Target, microfibril-associated glycoprotein 4-like from Euteleosteomorpha (possibly a single domain): MKVIHERKDGTVNFYHGWDQYRSGFGQASGEYWLGLENIHLLTQRKKYELRVDLEDFEGAKVHVQYSSFSVDSEHEGYKLHLSGFKDGGDGKSMDEHNGQKFSTFDKDQDTHASNCAKSYLGGWWYGECHSVNPNGVYLWGDSIYGIGINWVYWKGYKYSLNAIEMKIRPVE

Starting design, a 68-residue minibinder: QSLEEFLRDLSPGIADIPEISFEEAAKLLRKVALNYKKNLGLDMTDEEIDEMVARIVEELREERRRRQ

Predicted starting complex, target first:
Amino acid sequence: MKVIHERKDGTVNFYHGWDQYRSGFGQASGEYWLGLENIHLLTQRKKYELRVDLEDFEGAKVHVQYSSFSVDSEHEGYKLHLSGFKDGGDGKSMDEHNGQKFSTFDKDQDTHASNCAKSYLGGWWYGECHSVNPNGVYLWGDSIYGIGINWVYWKGYKYSLNAIEMKIRPVE
Amino acid sequence: QSLEEFLRDLSPGIADIPEISFEEAAKLLRKVALNYKKNLGLDMTDEEIDEMVARIVEELREERRRRQ
């Protein structure tokens, strides 16, 4: 599978604007964001499935899968398309982000009155605002509400995860 | 990117968190800095990190005063 996003040690800054989220940042050997344009081009050529692996600081690991994952063009706001959710056993979906455009602190495309990316210090497919915040601040456990690397249906809004890895694979 | 560059890039975002005090902002910056130091093995003391954070927070205070 191809890694498109990784958090593991907090050594890379993820608080970036549109240009960086579009083109990508970090190192493929470390913490990393592939870039929205690259993800768009990949997911327009073939059908992709998505797997997200999550880890807390107590060694617990969970995952989610989607049988279909794609990202629209920049003109369409890099809108997220997810379907075919396959639960790792606990209902930890990111379905609330399906159909949302991508937002950064300097390009607000969310469905909230205020700028979600500024409020929660990330870049993501924000709505009103998030139930997952994979590009949030690496705060290694207990954290201020909503600004961490949150997966709300697993650890809540006040717990910043140890690791996230988002991976895609062609279907066929 | 150096630790100081990282903290200076992040600090405006932290300062914009609704209702955050400068004391809370400093705690967040310090938490980020200590993790960075640990995971990259930087040869800095905790006191040197505290001084770096204090300078950055003072710049945030000065910036807010200039806007008023």

The site consists mostly of target loops. From the binder's first helix, Phe6 rests on target Val12 and Asn13, and Leu10 on target Tyr15 and Val137. Binder Ile17, in a loop, meets target Leu121 and Ile147. The second helix runs from target Leu139, Trp140 and Ile144 across to target Asp9 and Thr11.

All structures and binding effects here are computed predictions, not laboratory measurements. Each round makes substitutions in the best binder so far, called the parent.

## Round 1

Q: Is Gln1Arg/Phe6His/Lys31Arg/Leu40Ile a stronger or weaker binder than the parent?

A: Much weaker, by prediction. His6 gives up the phenylalanine's packing on target Val12 and Asn13, and Arg31 loses the lysine's hydrogen bonds to the target backbone at Leu139 and Asp142. Ile40 leaves target Thr11, which Arg1 only grazes. No single substitution can be blamed.

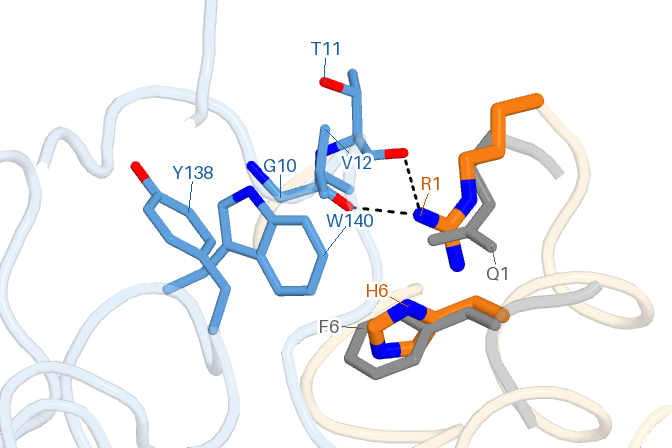
Phe6His and Gln1Arg (old side chains gray, new orange) near target Gly10, Thr11, Val12, Tyr138 and Trp140 (blue), with the old binder overlaid on the new pose. In every panel, a dashed line is a polar contact in that particular model; the text goes by what most predictions agree on, which may be fewer bonds.

## Round 2

Q: Should Leu10Val/Gly13Leu be considered a gain-of-binding variant?

A: No, predicted binding falls sharply. In the parent, Leu10 lies against target Tyr15 and Val137, while Gly13 skims target Tyr15, Lys118 and Leu121. The variant cannot be placed reliably, so its contacts are unknown.

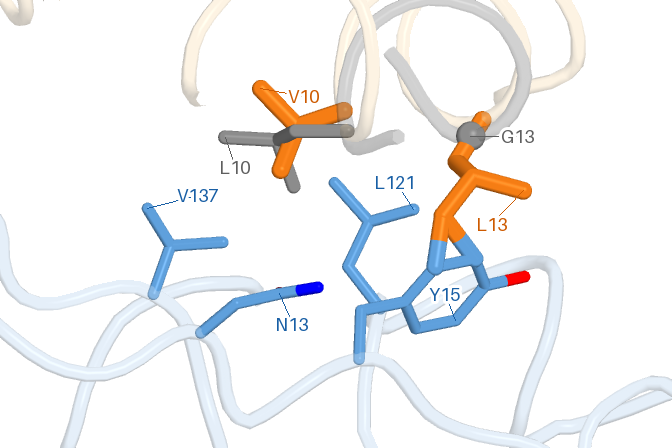
Leu10Val and Gly13Leu with target Asn13, Tyr15, Leu121 and Val137.

## Round 3

Q: Does Leu10Val alone make the binder stick better?

A: No, modelled binding is far worse, again without a trustworthy pose. Valine is shorter and branches nearer the backbone, so it probably cannot fill leucine's place against target Tyr15 and Val137.

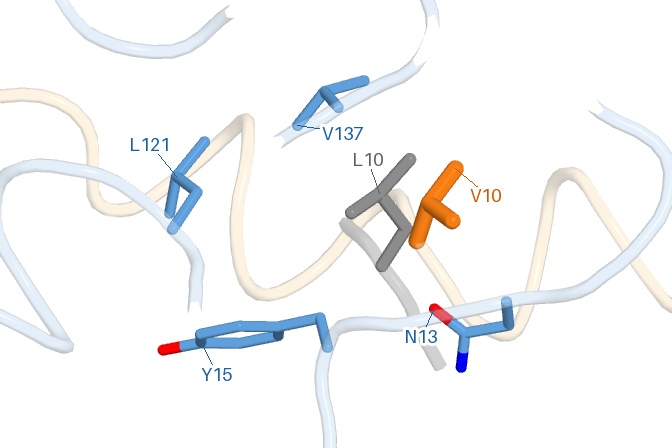
Leu10Val with target Asn13, Tyr15, Leu121 and Val137.

## Round 4

Q: Is Gln1Glu stronger or weaker than the parent?

A: It is predicted to be weaker. Both the amide and the acid at the binder's tip only brush target Asn13. The second helix loses packing on target Asp9, Tyr138 and Leu139, which the local contacts do not explain.

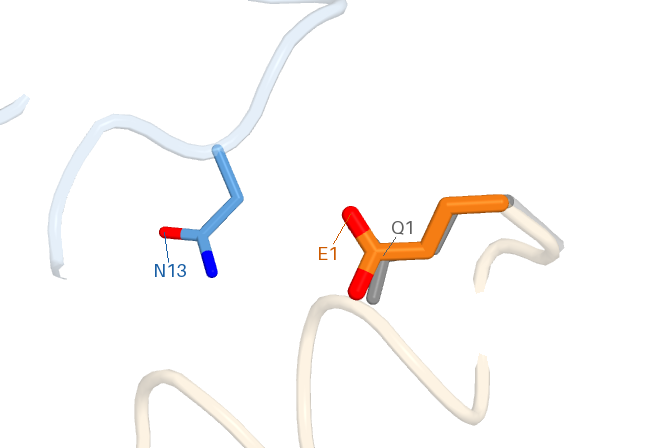
Gln1Glu beside target Asn13.

## Round 5

Q: Does Gln1Ile/Phe6Tyr count as a gain of binding?

A: No, the computed loss is large. Ile1 loses the light touch on target Asn13, and Tyr6 keeps target Asn13 but not Val12. Packing on target Val137, Tyr138 and Ile144 also disappears. Either substitution, or both, could be responsible.

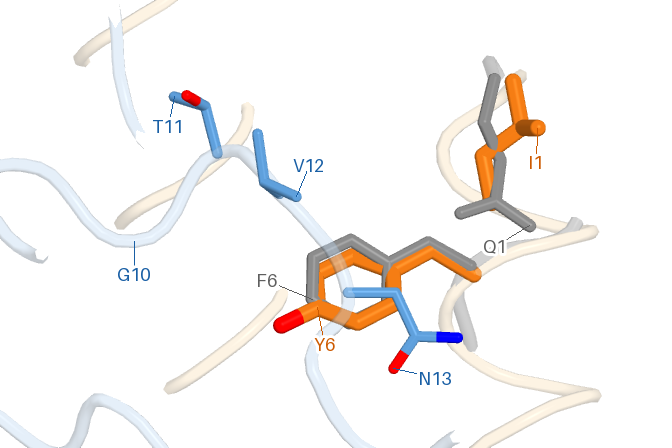
Gln1Ile and Phe6Tyr with target Gly10, Thr11, Val12 and Asn13.

## Round 6

Q: Does Leu40Ala help the binder hold the target?

A: Yes, predicted binding improves, and this variant becomes the parent. Leu40, on the second helix, presses against target Thr11, whereas alanine hardly reaches it. No new contact explains the gain; perhaps a bulky hydrophobic group fits poorly beside this polar loop.

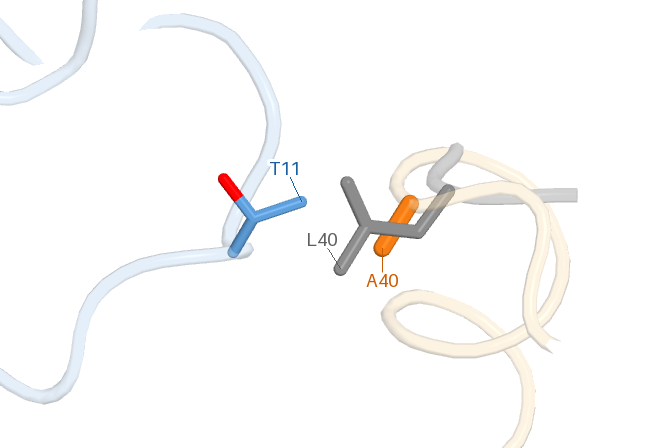
Leu40Ala beside target Thr11.

## Round 7

Q: With Ala40 in place, is Gln1Glu stronger or weaker than the parent?

A: Neither, it is modelled about on par and is not kept. Gln1 has no lasting contact here, and Glu1 only grazes target Asn13. The earlier penalty apparently depends on the background.

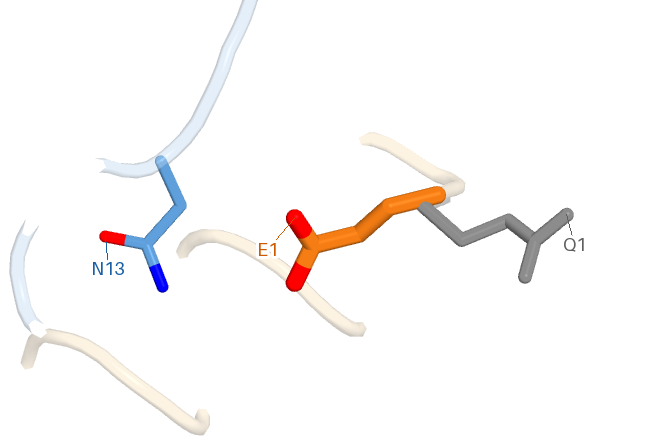
Gln1Glu near target Asn13.

## Round 8

Q: Should Phe6Tyr/Lys31Asn be considered a gain-of-binding variant?

A: Yes, it gains predicted binding, and both substitutions carry forward. Tyr6 contacts target Asn13 but not Val12, while binder Gln1 and Asp9 gain hydrogen bonds to that asparagine. The shorter Asn31 drops the lysine's bonds to the backbone of target Leu139 and Asp142, but stays against Leu139 and bonds to the backbone of target Trp140. Binder Asn35 loses its bond to target Asp9. The new polar contacts may outweigh these losses, though neither substitution can take sole credit.

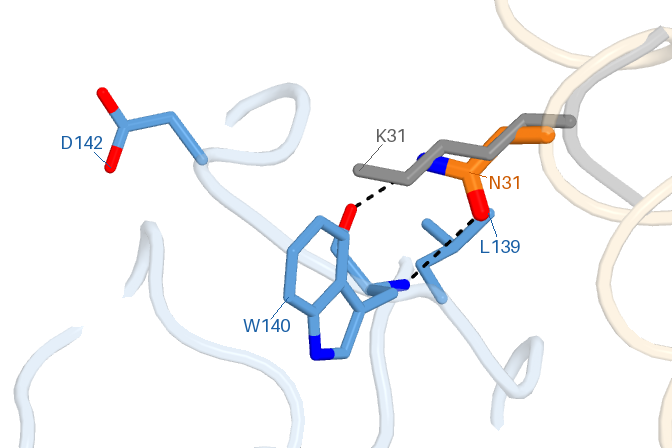
Lys31Asn with target Leu139, Trp140 and Asp142.

## Round 9

Q: Does Gln1Glu/Ile14Leu make the binder stick better?

A: No, expected binding stays roughly level, and the parent stands. Glu1 preserves the hydrogen bond to target Asn13, and Leu14, on the first helix, sits more fully on target Leu121 than isoleucine does. Packing gained at target Ile144 may be offset by Ile17 leaving target Ile147.

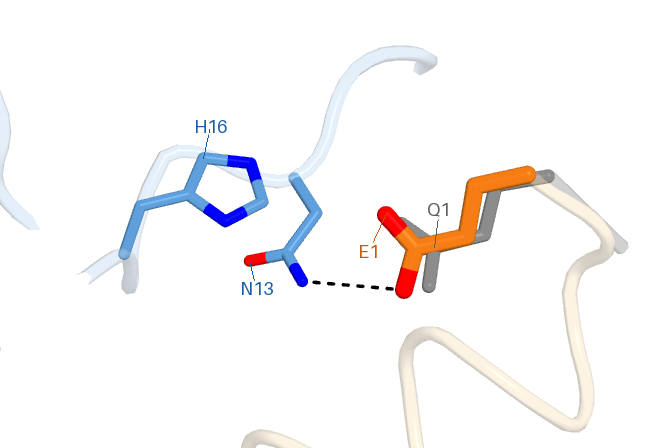
Gln1Glu with target Asn13 and His16.

## Round 10

Q: Is Arg8Glu/Phe22Asp a stronger or weaker binder than the parent?

A: Neither, the prediction is about the same, so the parent stays. Neither helical position engages the target before or after, which may be why acids are tolerated, although packing on target Val137 and Ile147 lapses elsewhere.

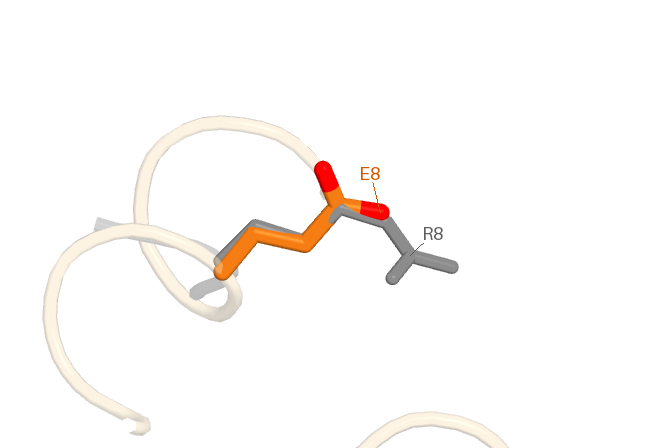
Arg8Glu, with no target residue close enough to draw.

## Round 11

Q: Is Tyr6Leu/Tyr36Glu a gain-of-binding variant?

A: No, computed binding drops steeply, and no dependable pose emerges. The parent sets Tyr6 against target Asn13 and Tyr36 against target Thr11. Removing both rings plausibly strips broad packing surfaces from that loop, but their separate roles are unresolved.

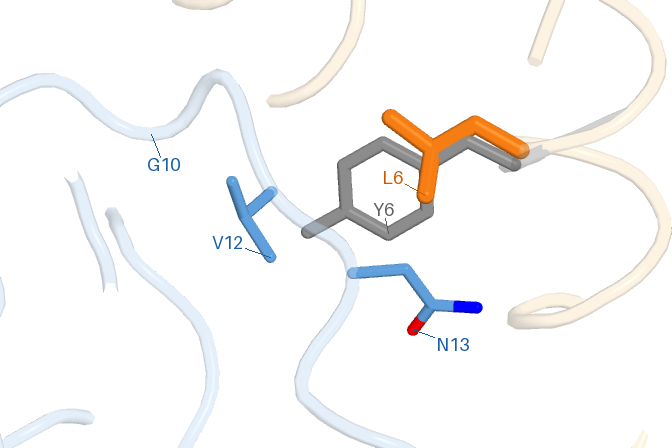
Tyr6Leu overlaid on the parent's pose, with target Gly10, Val12 and Asn13.

## Round 12

Q: Does Ile14Leu/Ile17Asn/Lys27Arg/Lys37Arg improve the binder's grip?

A: Yes, modelled binding improves, making this the parent. Ile17's hydrophobic contact with target Leu121 and Ile147 gives way to Asn17 bonding to the backbone of target Lys118 and resting on Ser119. Leu14, like isoleucine, only skims target Leu121, and positions 27 and 37 remain out of contact. Binder Ile20 and Leu28 settle on target Ile144 and Asn31 on target Trp140, while target Val137 and Ile147 lose packing. An amide suits exposed backbone, so Asn17 is a plausible contributor, but it is not tested alone.

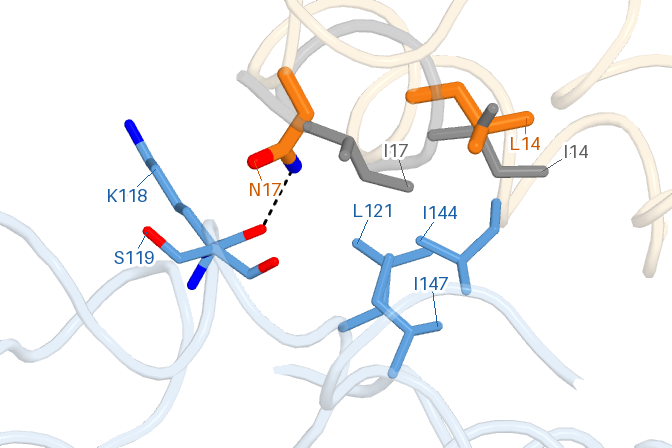
Ile17Asn and Ile14Leu with target Lys118, Ser119, Leu121, Ile144 and Ile147.

## Round 13

Q: Is Tyr6His stronger or weaker than the parent?

A: Weaker, as modelled. His6 retains target Val12 and Asn13, and adds target Thr11 and a bond to the Gly10 backbone. However, binder Gln1, Leu10 and Ile20 lose their holds on target Asn13, Tyr15 and Ile144, respectively. The smaller, more polar ring may shift the binder at those contacts' expense.

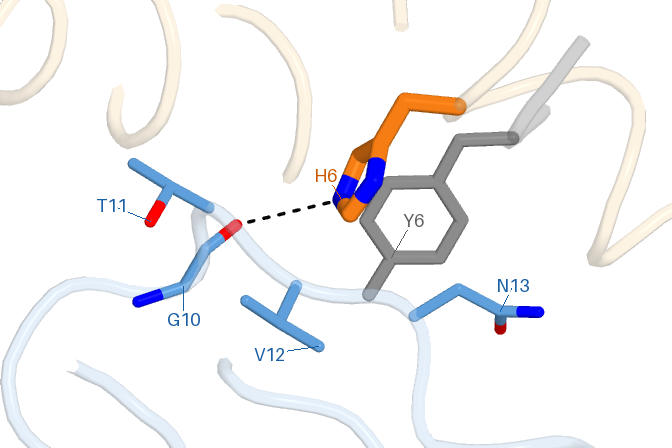
Tyr6His with target Gly10, Thr11, Val12 and Asn13.

## Round 14

Q: Should Leu10Met/Glu24Leu be considered a gain-of-binding variant?

A: No, predicted binding is far poorer, and the pose is uncertain. In the parent, Leu10 leans on target Tyr15, while Glu24 scarcely meets target Ile144. Round 3 makes the loss of Leu10 the likelier cause, without ruling out Leu24.

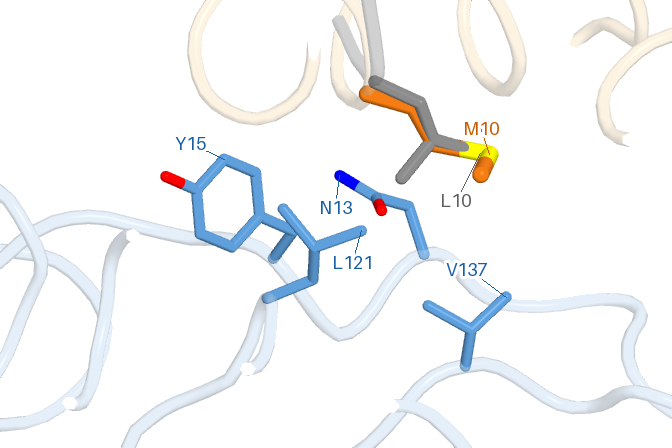
Leu10Met with target Asn13, Tyr15, Leu121 and Val137.

## Round 15

Q: Does Ile20Met make the binder stick better?

A: No, computed binding worsens. Both side chains reach target Ile144 from the binder's loop, but nearby Asn17 now loses target Lys118 and Ser119, and Tyr6 loses target Val12. The longer, flexible methionine may reposition the loop, costing more than new packing on target Leu121 and Ile147 repays.

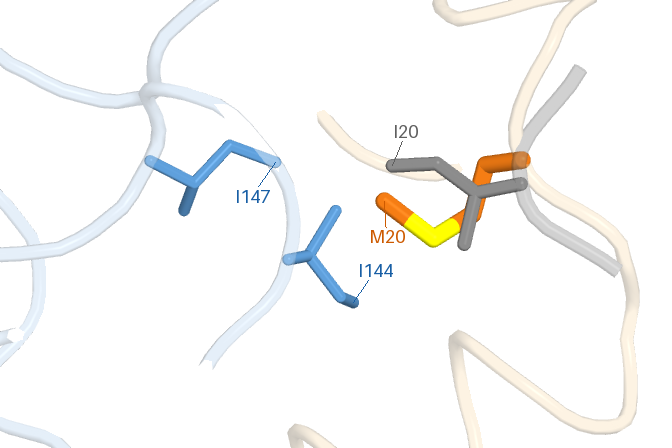
Ile20Met with target Ile144 and Ile147.

## Round 16

Q: Is Leu10Tyr/Asn39Met stronger or weaker than the parent?

A: It is predicted to be much weaker. Tyr10 keeps target Tyr15, adds Val137 and bonds to Asn13, and binder Asp16 gains a salt bridge to target Lys118. Met39 touches target Asp9 and Thr11 but lacks the amide that bonds to that aspartate's backbone. Binder Gln1 loses its bond to target Asn13, and Tyr36 leaves target Thr11. These mixed changes do not explain so large a drop.

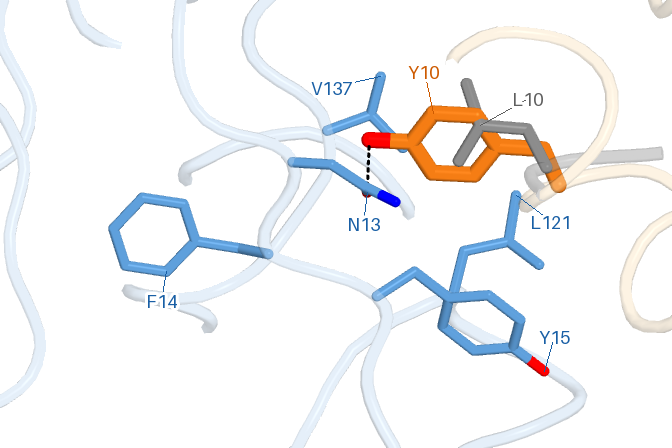
Leu10Tyr with target Asn13, Phe14, Tyr15, Leu121 and Val137.

## The resulting design

The best design comes from round 12 and is predicted to bind far better than the start. It carries Phe6Tyr/Ile14Leu/Ile17Asn/Lys27Arg/Lys31Asn/Lys37Arg/Leu40Ala.

Final sequence: QSLEEYLRDLSPGLADNPEISFEEAARLLRNVALNYRKNAGLDMTDEEIDEMVARIVEELREERRRRQ

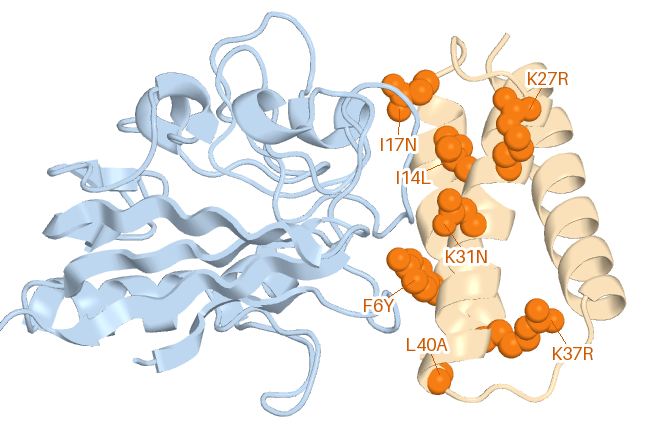
The final complex, with the target pale blue, the binder pale orange and side chains that differ from the start as orange spheres.

## What this target wants

The predictions favor leucine at binder position 10, against target Tyr15, and a tyrosine or phenylalanine ring at 6, over target Val12 and Asn13. Binder Ile20 and Leu28 supply aliphatic packing around target Ile144 and Leu139. Beside target Thr11, the best design keeps Tyr36 and a small alanine at 40.

Amides surround this packing: binder Asn17, Asn31 and Asn39 bond to the target backbone at Lys118, Trp140 and Asp9, respectively, and Asn35 rests on target Tyr138, though none is tested alone. Binder Gln1 and Asp9 offer hydrogen bonds to target Asn13.

The predictions disfavor valine at 10, histidine at 6 and methionine at 20, and every variant lacking Leu10 fares far worse. They also caution against accepting a new local contact without checking what the rest of the interface gives up.